User: The target is a type II toxin-antitoxin system RelE/ParE family toxin from Varibaculum.

Target sequence: MGSYLIKYSDEALQDLKNIFEYIAIQLREPVIAAAQVNRIRECIRSLEQFPARNKVVAWEPWHSLEMRQIPVDNFIAFYTIDNDTSAVNVVRVFYGKRDVQSYVRQSS

Starting nanobody sequence: QVQLVESGGGLVQAGGSLRLSCAASGRTISEYDVGWFRQAPGKEREFVAAIDWIYGSTYYADSVKGRFTISRDNAKNTVYLQMNSLKPEDTAVYYCAASDLVGGYYDAEKYDYWGQGTQVTVSS

Computed backbone of the complex, before any changes:
């Protein structure tokens, strides 16, 4: 079966660490923090198969970069597909209520 | 997904030292919790040490605390187990294992990826 290799950017790993820290330390819920991060990682692992099932985002600059999204509870993981290497590159993981489009554009 | 290869085992006299290596391929080792487990003949597999992916925090079984040190070299994509002051009861096959999940670092069922093991024999 044509499986894709899941790769995480440093930023995506830091996003997951920040999510864990917020829930575990600020909300004082370490068991919930682990469960949340684990569910995000499990959902991302599912992209090993059929990663193109999720649409490319509709807004720039990520539309032109073919950035895709997959929701996990109140979070969204953003990724690209590299068909030449059969890899899924996980770029960021954000809280889903965040205005991601504005956030991404402010760094330009 | 990740492939793990242990090395560094061998025969050593009590009081001696060995360093085991767990080289990862196909994936970046810092994305995973990595654990060392060991199994002596006729015994159940037991937890030895782990390093987590979130903070790089280290964890040890009581029987090895102060004698063993786990570390990670991201440039070499390798996790090490430095074993000092070895005792005959440390004789076992040592396995490295990896998981992308948080928590449960001492539980063998957490780990989805396992090396084939390397023999450590400590003579008295």
């Amino acid at each position: 079966m044509g499986s894709y290799l899941i790769k995480y950017s440093d930023e995506a790993l830091q996003d997951l660490k920040n999510i864990f820290e917020y829930i575990a330390i600020q909300l004082r819920e370490p068991v919930i923090a682990a469960a949340q991060v684990n569910r995000i990682r499990e959902c991302i692992r599912s992209l090993e198969q059929f990663p193109a099932r999720n649409k490319v985002v509709a807004w720039e600059p990520w539309h032109s970069l073919e950035m895709r999204q997959i929701p996990v509870d109140n979070f969204i993981a953003f990724y690209t597909i590299d068909n030449d290497t059969s890899a899924v590159n996980v770029v960021r993981v954000f809280y889903g209520k965040r205005d991601v489009q504005s956030y991404v554009r402010q760094s330009s | 997904q990740v492939q793990l290869v242990e090395s560094g085992g061998g025969l050593v006299q009590a009081g001696g030292s060995l360093r085991l290596s767990c080289a990862a391929s196909g994936r970046t080792i810092s994305e995973y919790d990595v654990g060392w487990f060991r199994q002596a003949p006729g015994k159940e597999r037991e937890f030895v040490a782990a390093i987590d992916w979130i903070y790089g925090s280290t964890y040890y079984a009581d029987s090895v605390k102060g004698r063993f040190t786990i570390s990670r070299d991201n440039a070499k994509n390798t996790v090490y187990l430095q074993m000092n002051s070895l005792k005959p009861e440390d004789t076992a096959v040592y396995y490295c294992a990896a998981s992308d999940l948080v928590g449960g670092y001492y539980d063998a069922e957490k780990y989805d990826y396992w090396g084939q093991g390397t023999q450590v024999t400590v003579s008295s």

Reply: None of these binders has been made or assayed, so all structures and binding effects are predictions.

User: With each chain numbered sequentially, does G26->V in the binder hurt or help binding?

Reply: It is predicted to help. G26 in CDR1 only grazes target L5, whereas valine packs against that strand residue. The added hydrophobic contact probably explains the gain, and this variant becomes the parent sequence.

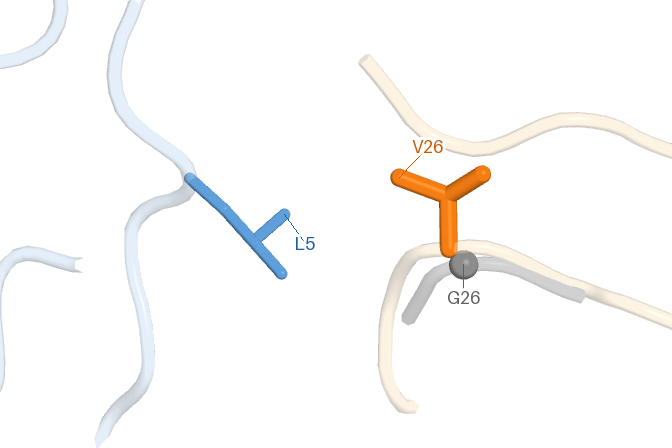
G26->V beside target L5, with the old side chain in gray, the new one in orange and target residues in blue. In every panel, a dashed line is a polar contact in that particular model; the text follows the consensus of the predictions, so the two can differ.

User: Would the D100->N variant bind better or worse than the parent sequence?

Reply: Far worse, by prediction. D100 in CDR3 forms a salt bridge with target R45, packs against target R41 and hydrogen-bonds to it through the binder backbone. Asparagine is similar in size but neutral, and only brushes these arginines, which suggests that the negative charge matters. D100 stays.

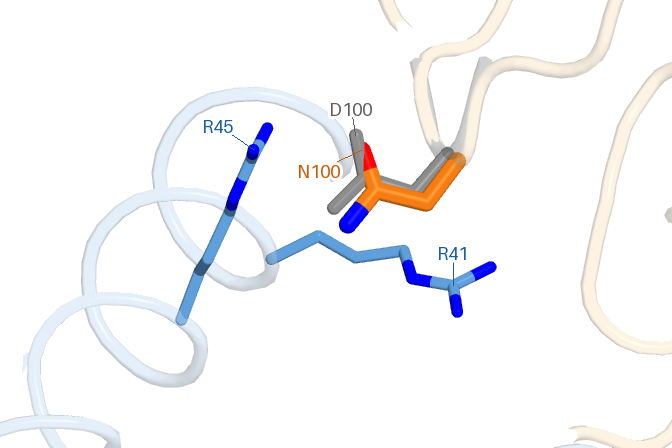
D100->N with target R41 and R45.

User: Categorise W53->E: affinity-enhancing, affinity-reducing or affinity-neutral.

Reply: Strongly affinity-reducing in the model. W53 in CDR2 lies against target L16, K17, V37 and R41, and with glutamate there is no reliable placement of the binder. A small charged group probably cannot replace a broad ring against these aliphatic side chains, so W53 is kept.

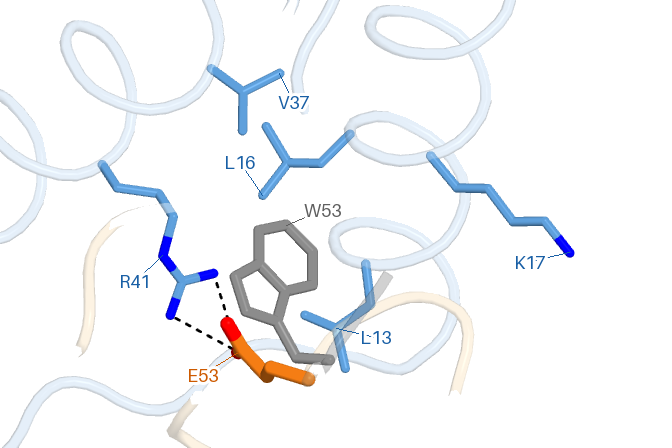
W53->E with target L13, L16, K17, V37 and R41.

User: What happens to binding in the R27->I variant?

Reply: It is expected to stay put. R27 in CDR1 touches target L5 and forms a salt bridge with target E48, while isoleucine makes no lasting contact. Those interactions therefore seem to contribute little, and the parent sequence is unchanged.

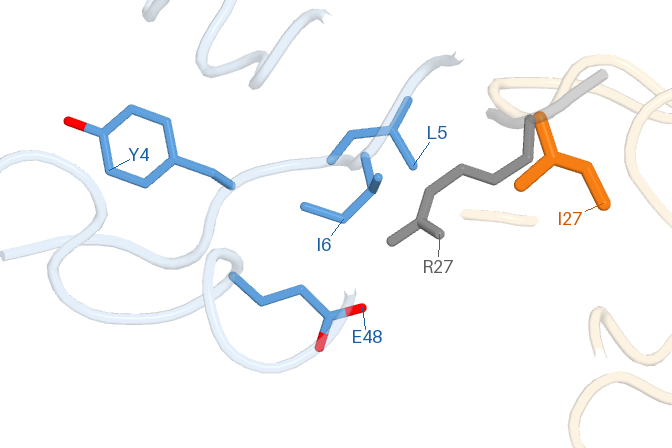
R27->I with target Y4, L5, I6 and E48.

User: What does W53->Q do to the interaction with the target?

Reply: It greatly loosens the predicted interaction. Tryptophan covers target L16, K17, V37 and R41, but the glutamine variant has no dependable binding position. Since glutamine is neutral, losing the ring accounts for both this and the glutamate result better than charge does. W53 remains.

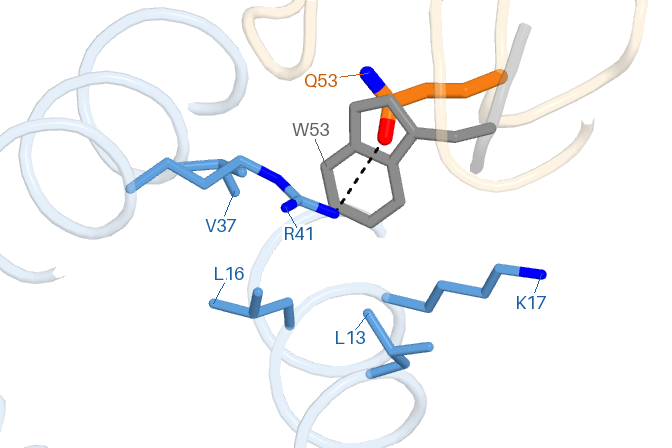
W53->Q with target L13, L16, K17, V37 and R41.

User: Claim: the E31->D/L101->E/V102->L variant and the parent sequence bind about equally. True or false?

Reply: False; the variant is predicted to bind worse and is dropped. In CDR1, D31 loses glutamate's hydrogen bond to the backbone of target Y8 and its packing with target Y8 and L13. In CDR3, E101 keeps target N38 but loses target E42, possibly through charge repulsion, while L102 retains valine's contacts and adds target F20. The backbone hydrogen bond from binder D100 to target R41 also disappears. No single substitution can be blamed from this variant alone.

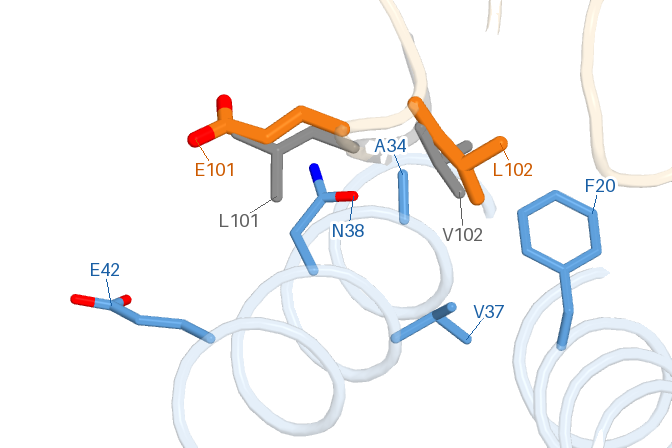
V102->L and L101->E with target F20, A34, V37, N38 and E42.

User: Does E31->D alone hurt or help?

Reply: Neither, according to the prediction. The shorter side chain again gives up target Y8 and L13, but its backbone still hydrogen-bonds to target R41. Binder W53 picks up target L13, which may compensate. This suggests that the previous loss involves the CDR3 substitutions, alone or together with D31. The parent sequence keeps E31.

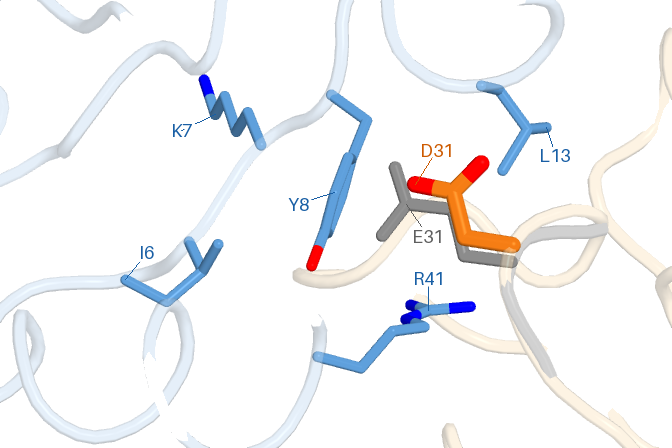
E31->D with target I6, K7, Y8, L13 and R41.

User: Would the G104->F variant bind better or worse than the parent sequence?

Reply: Better, as modelled. G104 in CDR3 has no stable contact with the target, and phenylalanine only skims target N38. Meanwhile, binder D100 loses its backbone hydrogen bond to target R41, and binder V102 loses its packing with target V37. The contacts do not explain the gain. F104 joins V26 in the parent sequence.

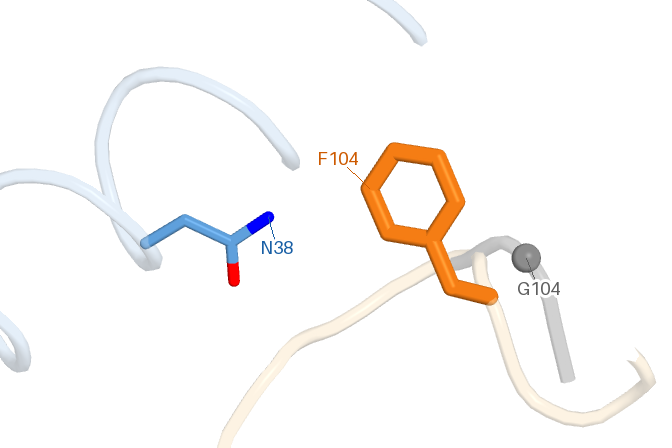
G104->F with target N38.

User: How would you categorise the effect of I54->K/L101->Q/Y113->K on affinity?

Reply: It is predicted to be strongly affinity-reducing. In the parent sequence, I54 in CDR2 rests against target K17 and F20, while in CDR3 L101 meets target N38 and Y113 just reaches target E48. The variant cannot be placed reliably and is set aside. Lost hydrophobic packing and a lysine near target K17 are plausible causes, but the effects cannot be separated.

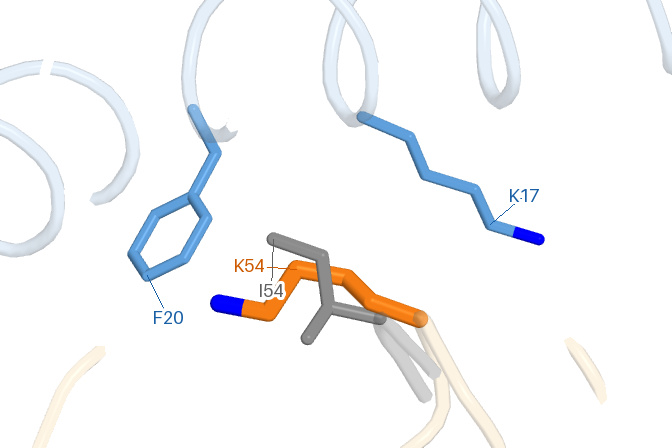
I54->K with target K17 and F20, the variant overlaid on the parent's pose.

User: What happens to binding with I54->V/L101->I/V102->P?

Reply: It is expected to fall sharply. Besides the contacts of binder I54 and L101, the parent has V102 against target F20 and A34, with a backbone hydrogen bond to target N38. No trustworthy complex emerges for the variant, although all the new residues are nonpolar. Proline restricts the backbone and lacks an amide hydrogen, so it may disrupt the loop, though the other substitutions could contribute. None is kept.

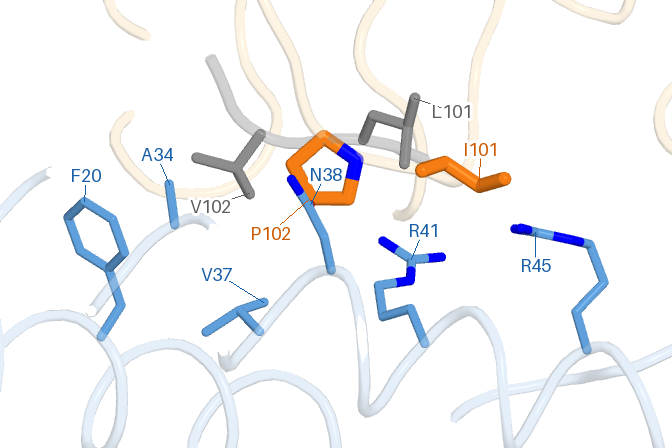
V102->P and L101->I with target F20, A34, V37, N38, R41 and R45, the variant overlaid on the parent's pose.

User: What does E31->D do to the interaction in the current parent sequence?

Reply: It loosens the predicted interaction greatly, so E31 stays. As before, aspartate keeps the backbone hydrogen bond to target R41 and loses target Y8 and L13. The same substitution is neutral without F104, so its cost appears to depend on the rest of the binder. Here binder W53 does not gain target L13, although that may not explain so large a difference.

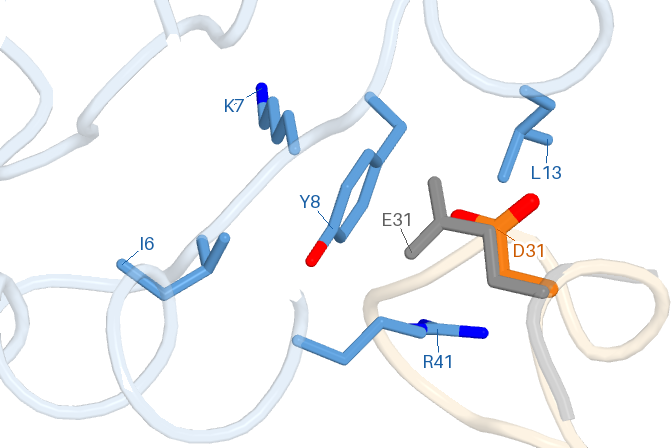
E31->D with target I6, K7, Y8, L13 and R41.

User: Claim: the W53->Y variant binds about as well as the parent sequence. True or false?

Reply: False; its computed binding is worse. Tyrosine hydrogen-bonds to target R41 but loses tryptophan's packing across target L16, K17, V37 and R41. Binder V102 regains target V37, while binder E31 loses its hydrogen bond to target Y8. A smaller aromatic ring seems to be only a partial replacement, and W53 is retained.

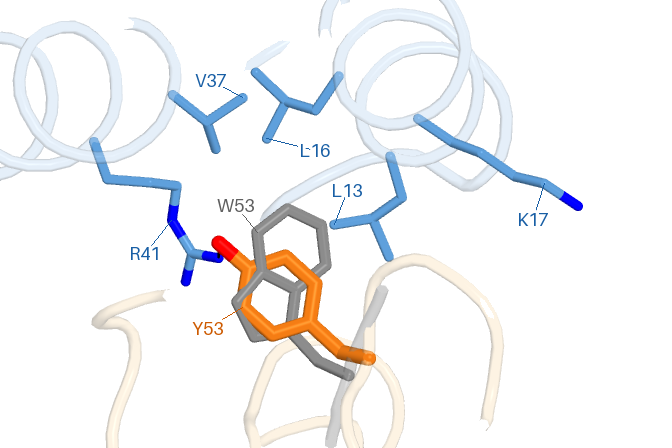
W53->Y with target L13, L16, K17, V37 and R41.

User: Does L101->P hurt or help binding?

Reply: It hurts badly in the prediction. Leucine packs against target N38, whereas the proline variant has no well-defined position on the target. Proline may distort the stretch of CDR3 that also presents binder D100 and V102. L101 stays.

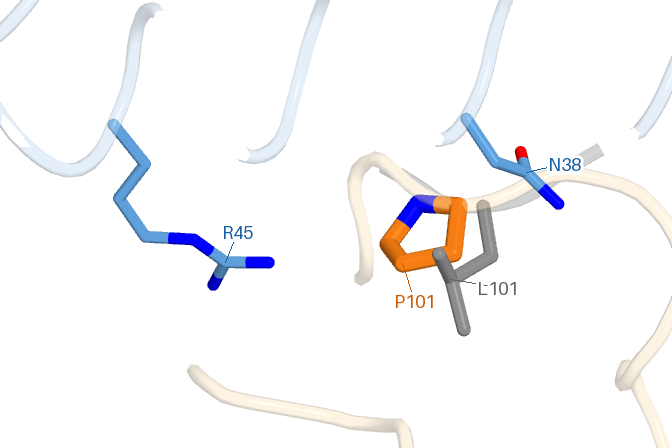
L101->P with target N38 and R45.

User: With F104 present, would the W53->E variant bind better or worse than the parent sequence?

Reply: Far worse again, as predicted. The ring that covers target L16, K17, V37 and R41 is gone, and the binder's placement becomes uncertain. The apparent need for a large hydrophobic side chain holds in both backgrounds, and the parent sequence stands.

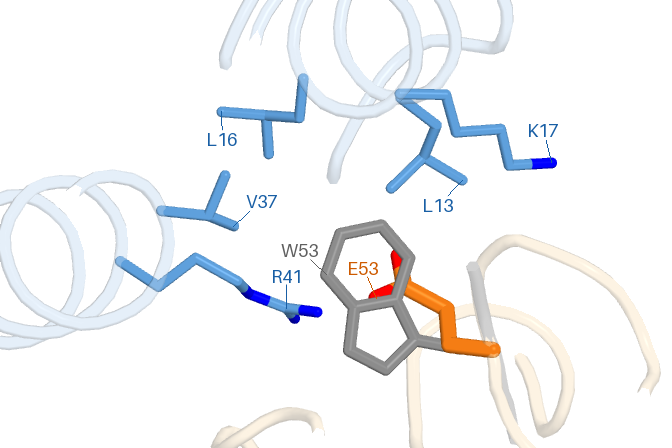
W53->E with target L13, L16, K17, V37 and R41, the variant overlaid on the parent's pose.

User: Is E31->W affinity-enhancing, affinity-reducing or affinity-neutral?

Reply: Affinity-reducing in the model. Tryptophan keeps the packing with target Y8 and L13 and the backbone hydrogen bond to target R41, and adds target K7. Binder D112 also gains a salt bridge with target R45. However, the hydrogen bond to the backbone of target Y8 is lost, and the new contacts apparently do not make up for that bond or for glutamate's charge. E31 is kept.

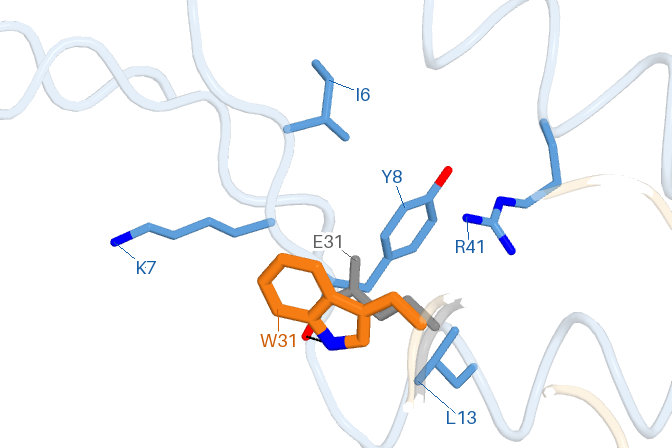
E31->W with target I6, K7, Y8, L13 and R41.

User: What happens to binding in the R27->K/S30->E/Y55->V variant?

Reply: It is expected to go up, and this becomes the parent sequence. K27 maintains the contact with target L5, and V55 in CDR2 packs against target F20 as tyrosine does. S30 in CDR1 has no persistent contact, while E30 sits near target D10, a normally unfavorable pairing of like charges. Elsewhere, binder D100 gains a salt bridge with target R41, and binder V102 regains target V37. These indirect changes may explain the improvement, but no one substitution can take the credit.

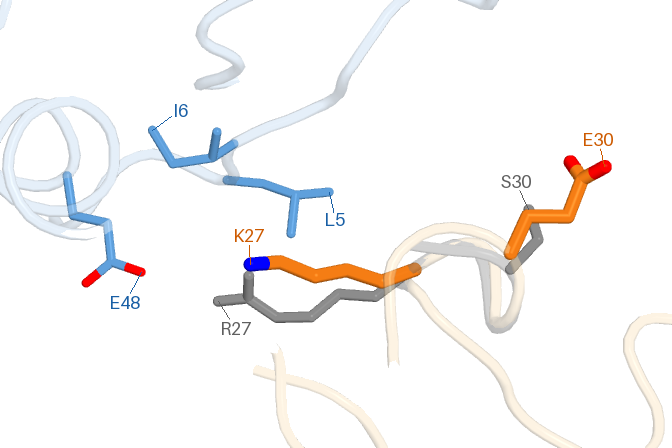
R27->K and S30->E with target L5, I6 and E48.

User: What does V26->G/K27->R/V55->G do to the interaction?

Reply: It loosens the modelled interaction greatly and is not carried forward. R27 still meets target L5, but G26 loses that residue and G55 loses target F20. Binder E31 also loses its hydrogen bond to target Y8. Removing hydrophobic contacts from both loops is a likely cause, consistent with the earlier benefit of V26, although each substitution's share is unknown.

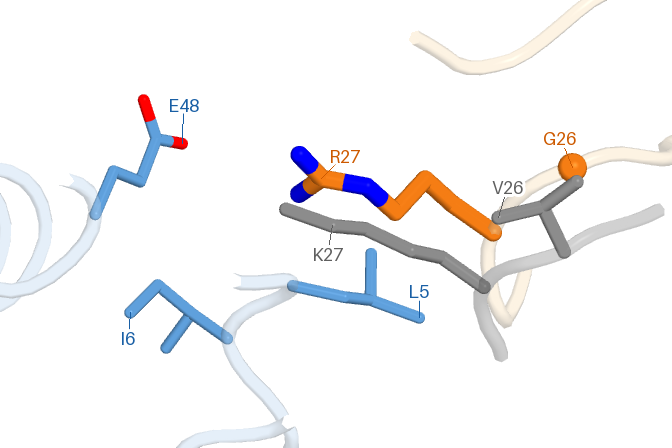
K27->R and V26->G with target L5, I6 and E48.

User: Claim: the V26->I/E31->K/V55->I variant and the parent sequence bind about equally. True or false?

Reply: False; the variant is predicted to bind far worse. I55 keeps target F20, but neither I26 nor binder K27 holds on to target L5. K31 retains the packing with target Y8 and L13 and the backbone hydrogen bond to target R41, while its bond to the target backbone moves from Y8 to I6. Lost packing and a positive charge near target R41 could both contribute. The parent sequence is unchanged.

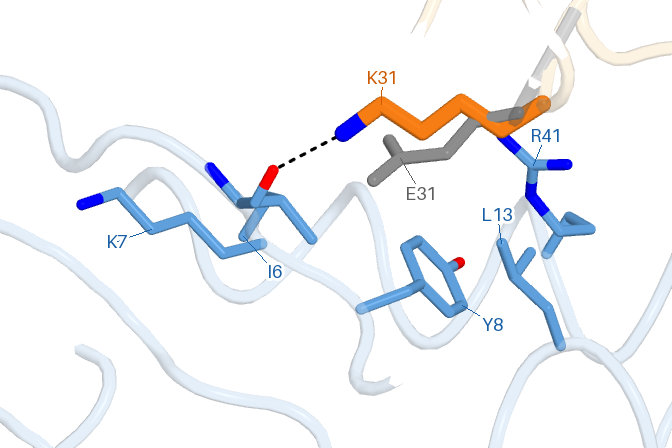
E31->K with target I6, K7, Y8, L13 and R41.

User: Which design is best overall?

Reply: The G26->V/R27->K/S30->E/Y55->V/G104->F variant. It is predicted to bind far better than the starting nanobody, and its interface is modelled with confidence.

Final sequence: QVQLVESGGGLVQAGGSLRLSCAASVKTIEEYDVGWFRQAPGKEREFVAAIDWIVGSTYYADSVKGRFTISRDNAKNTVYLQMNSLKPEDTAVYYCAASDLVGFYYDAEKYDYWGQGTQVTVSS

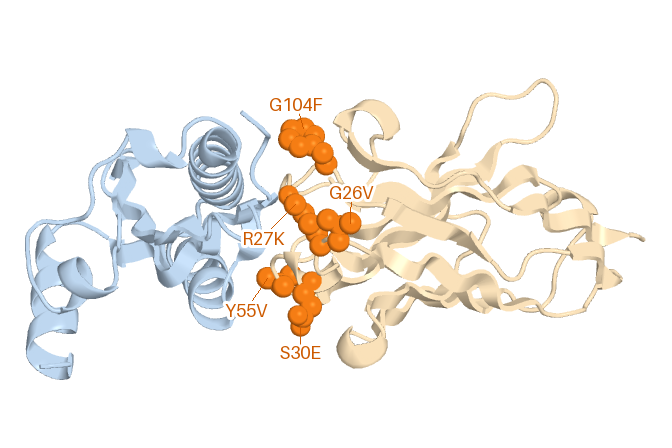
The final complex, with the target in pale blue, the binder in pale orange and side chains that differ from the start as orange spheres.

User: What does this target want from a binder?

Reply: Against the target's helices, the predictions favor tryptophan at binder position 53, covering target L16, K17, V37 and R41, and aspartate at binder position 100, pairing with target R41 and R45. Nonpolar side chains surround them: binder I54, V55 and V102 gather around target F20, and binder L101 rests against target N38.

Along the target's strand, they favor valine at binder position 26 against target L5, and glutamate at binder position 31, long enough to reach the backbone of target Y8. Binder position 27 is more tolerant. Binder F104 helps for unclear reasons, and the value of binder E30 alone is unknown.

In the binder, the predictions argue against smaller or polar replacements for W53, neutralising D100, replacing E31 and putting proline at position 101. On the weaker evidence of combined substitutions, they also disfavor proline at 102, polar residues at 54 and 101, and trimming both 26 and 55 to glycine.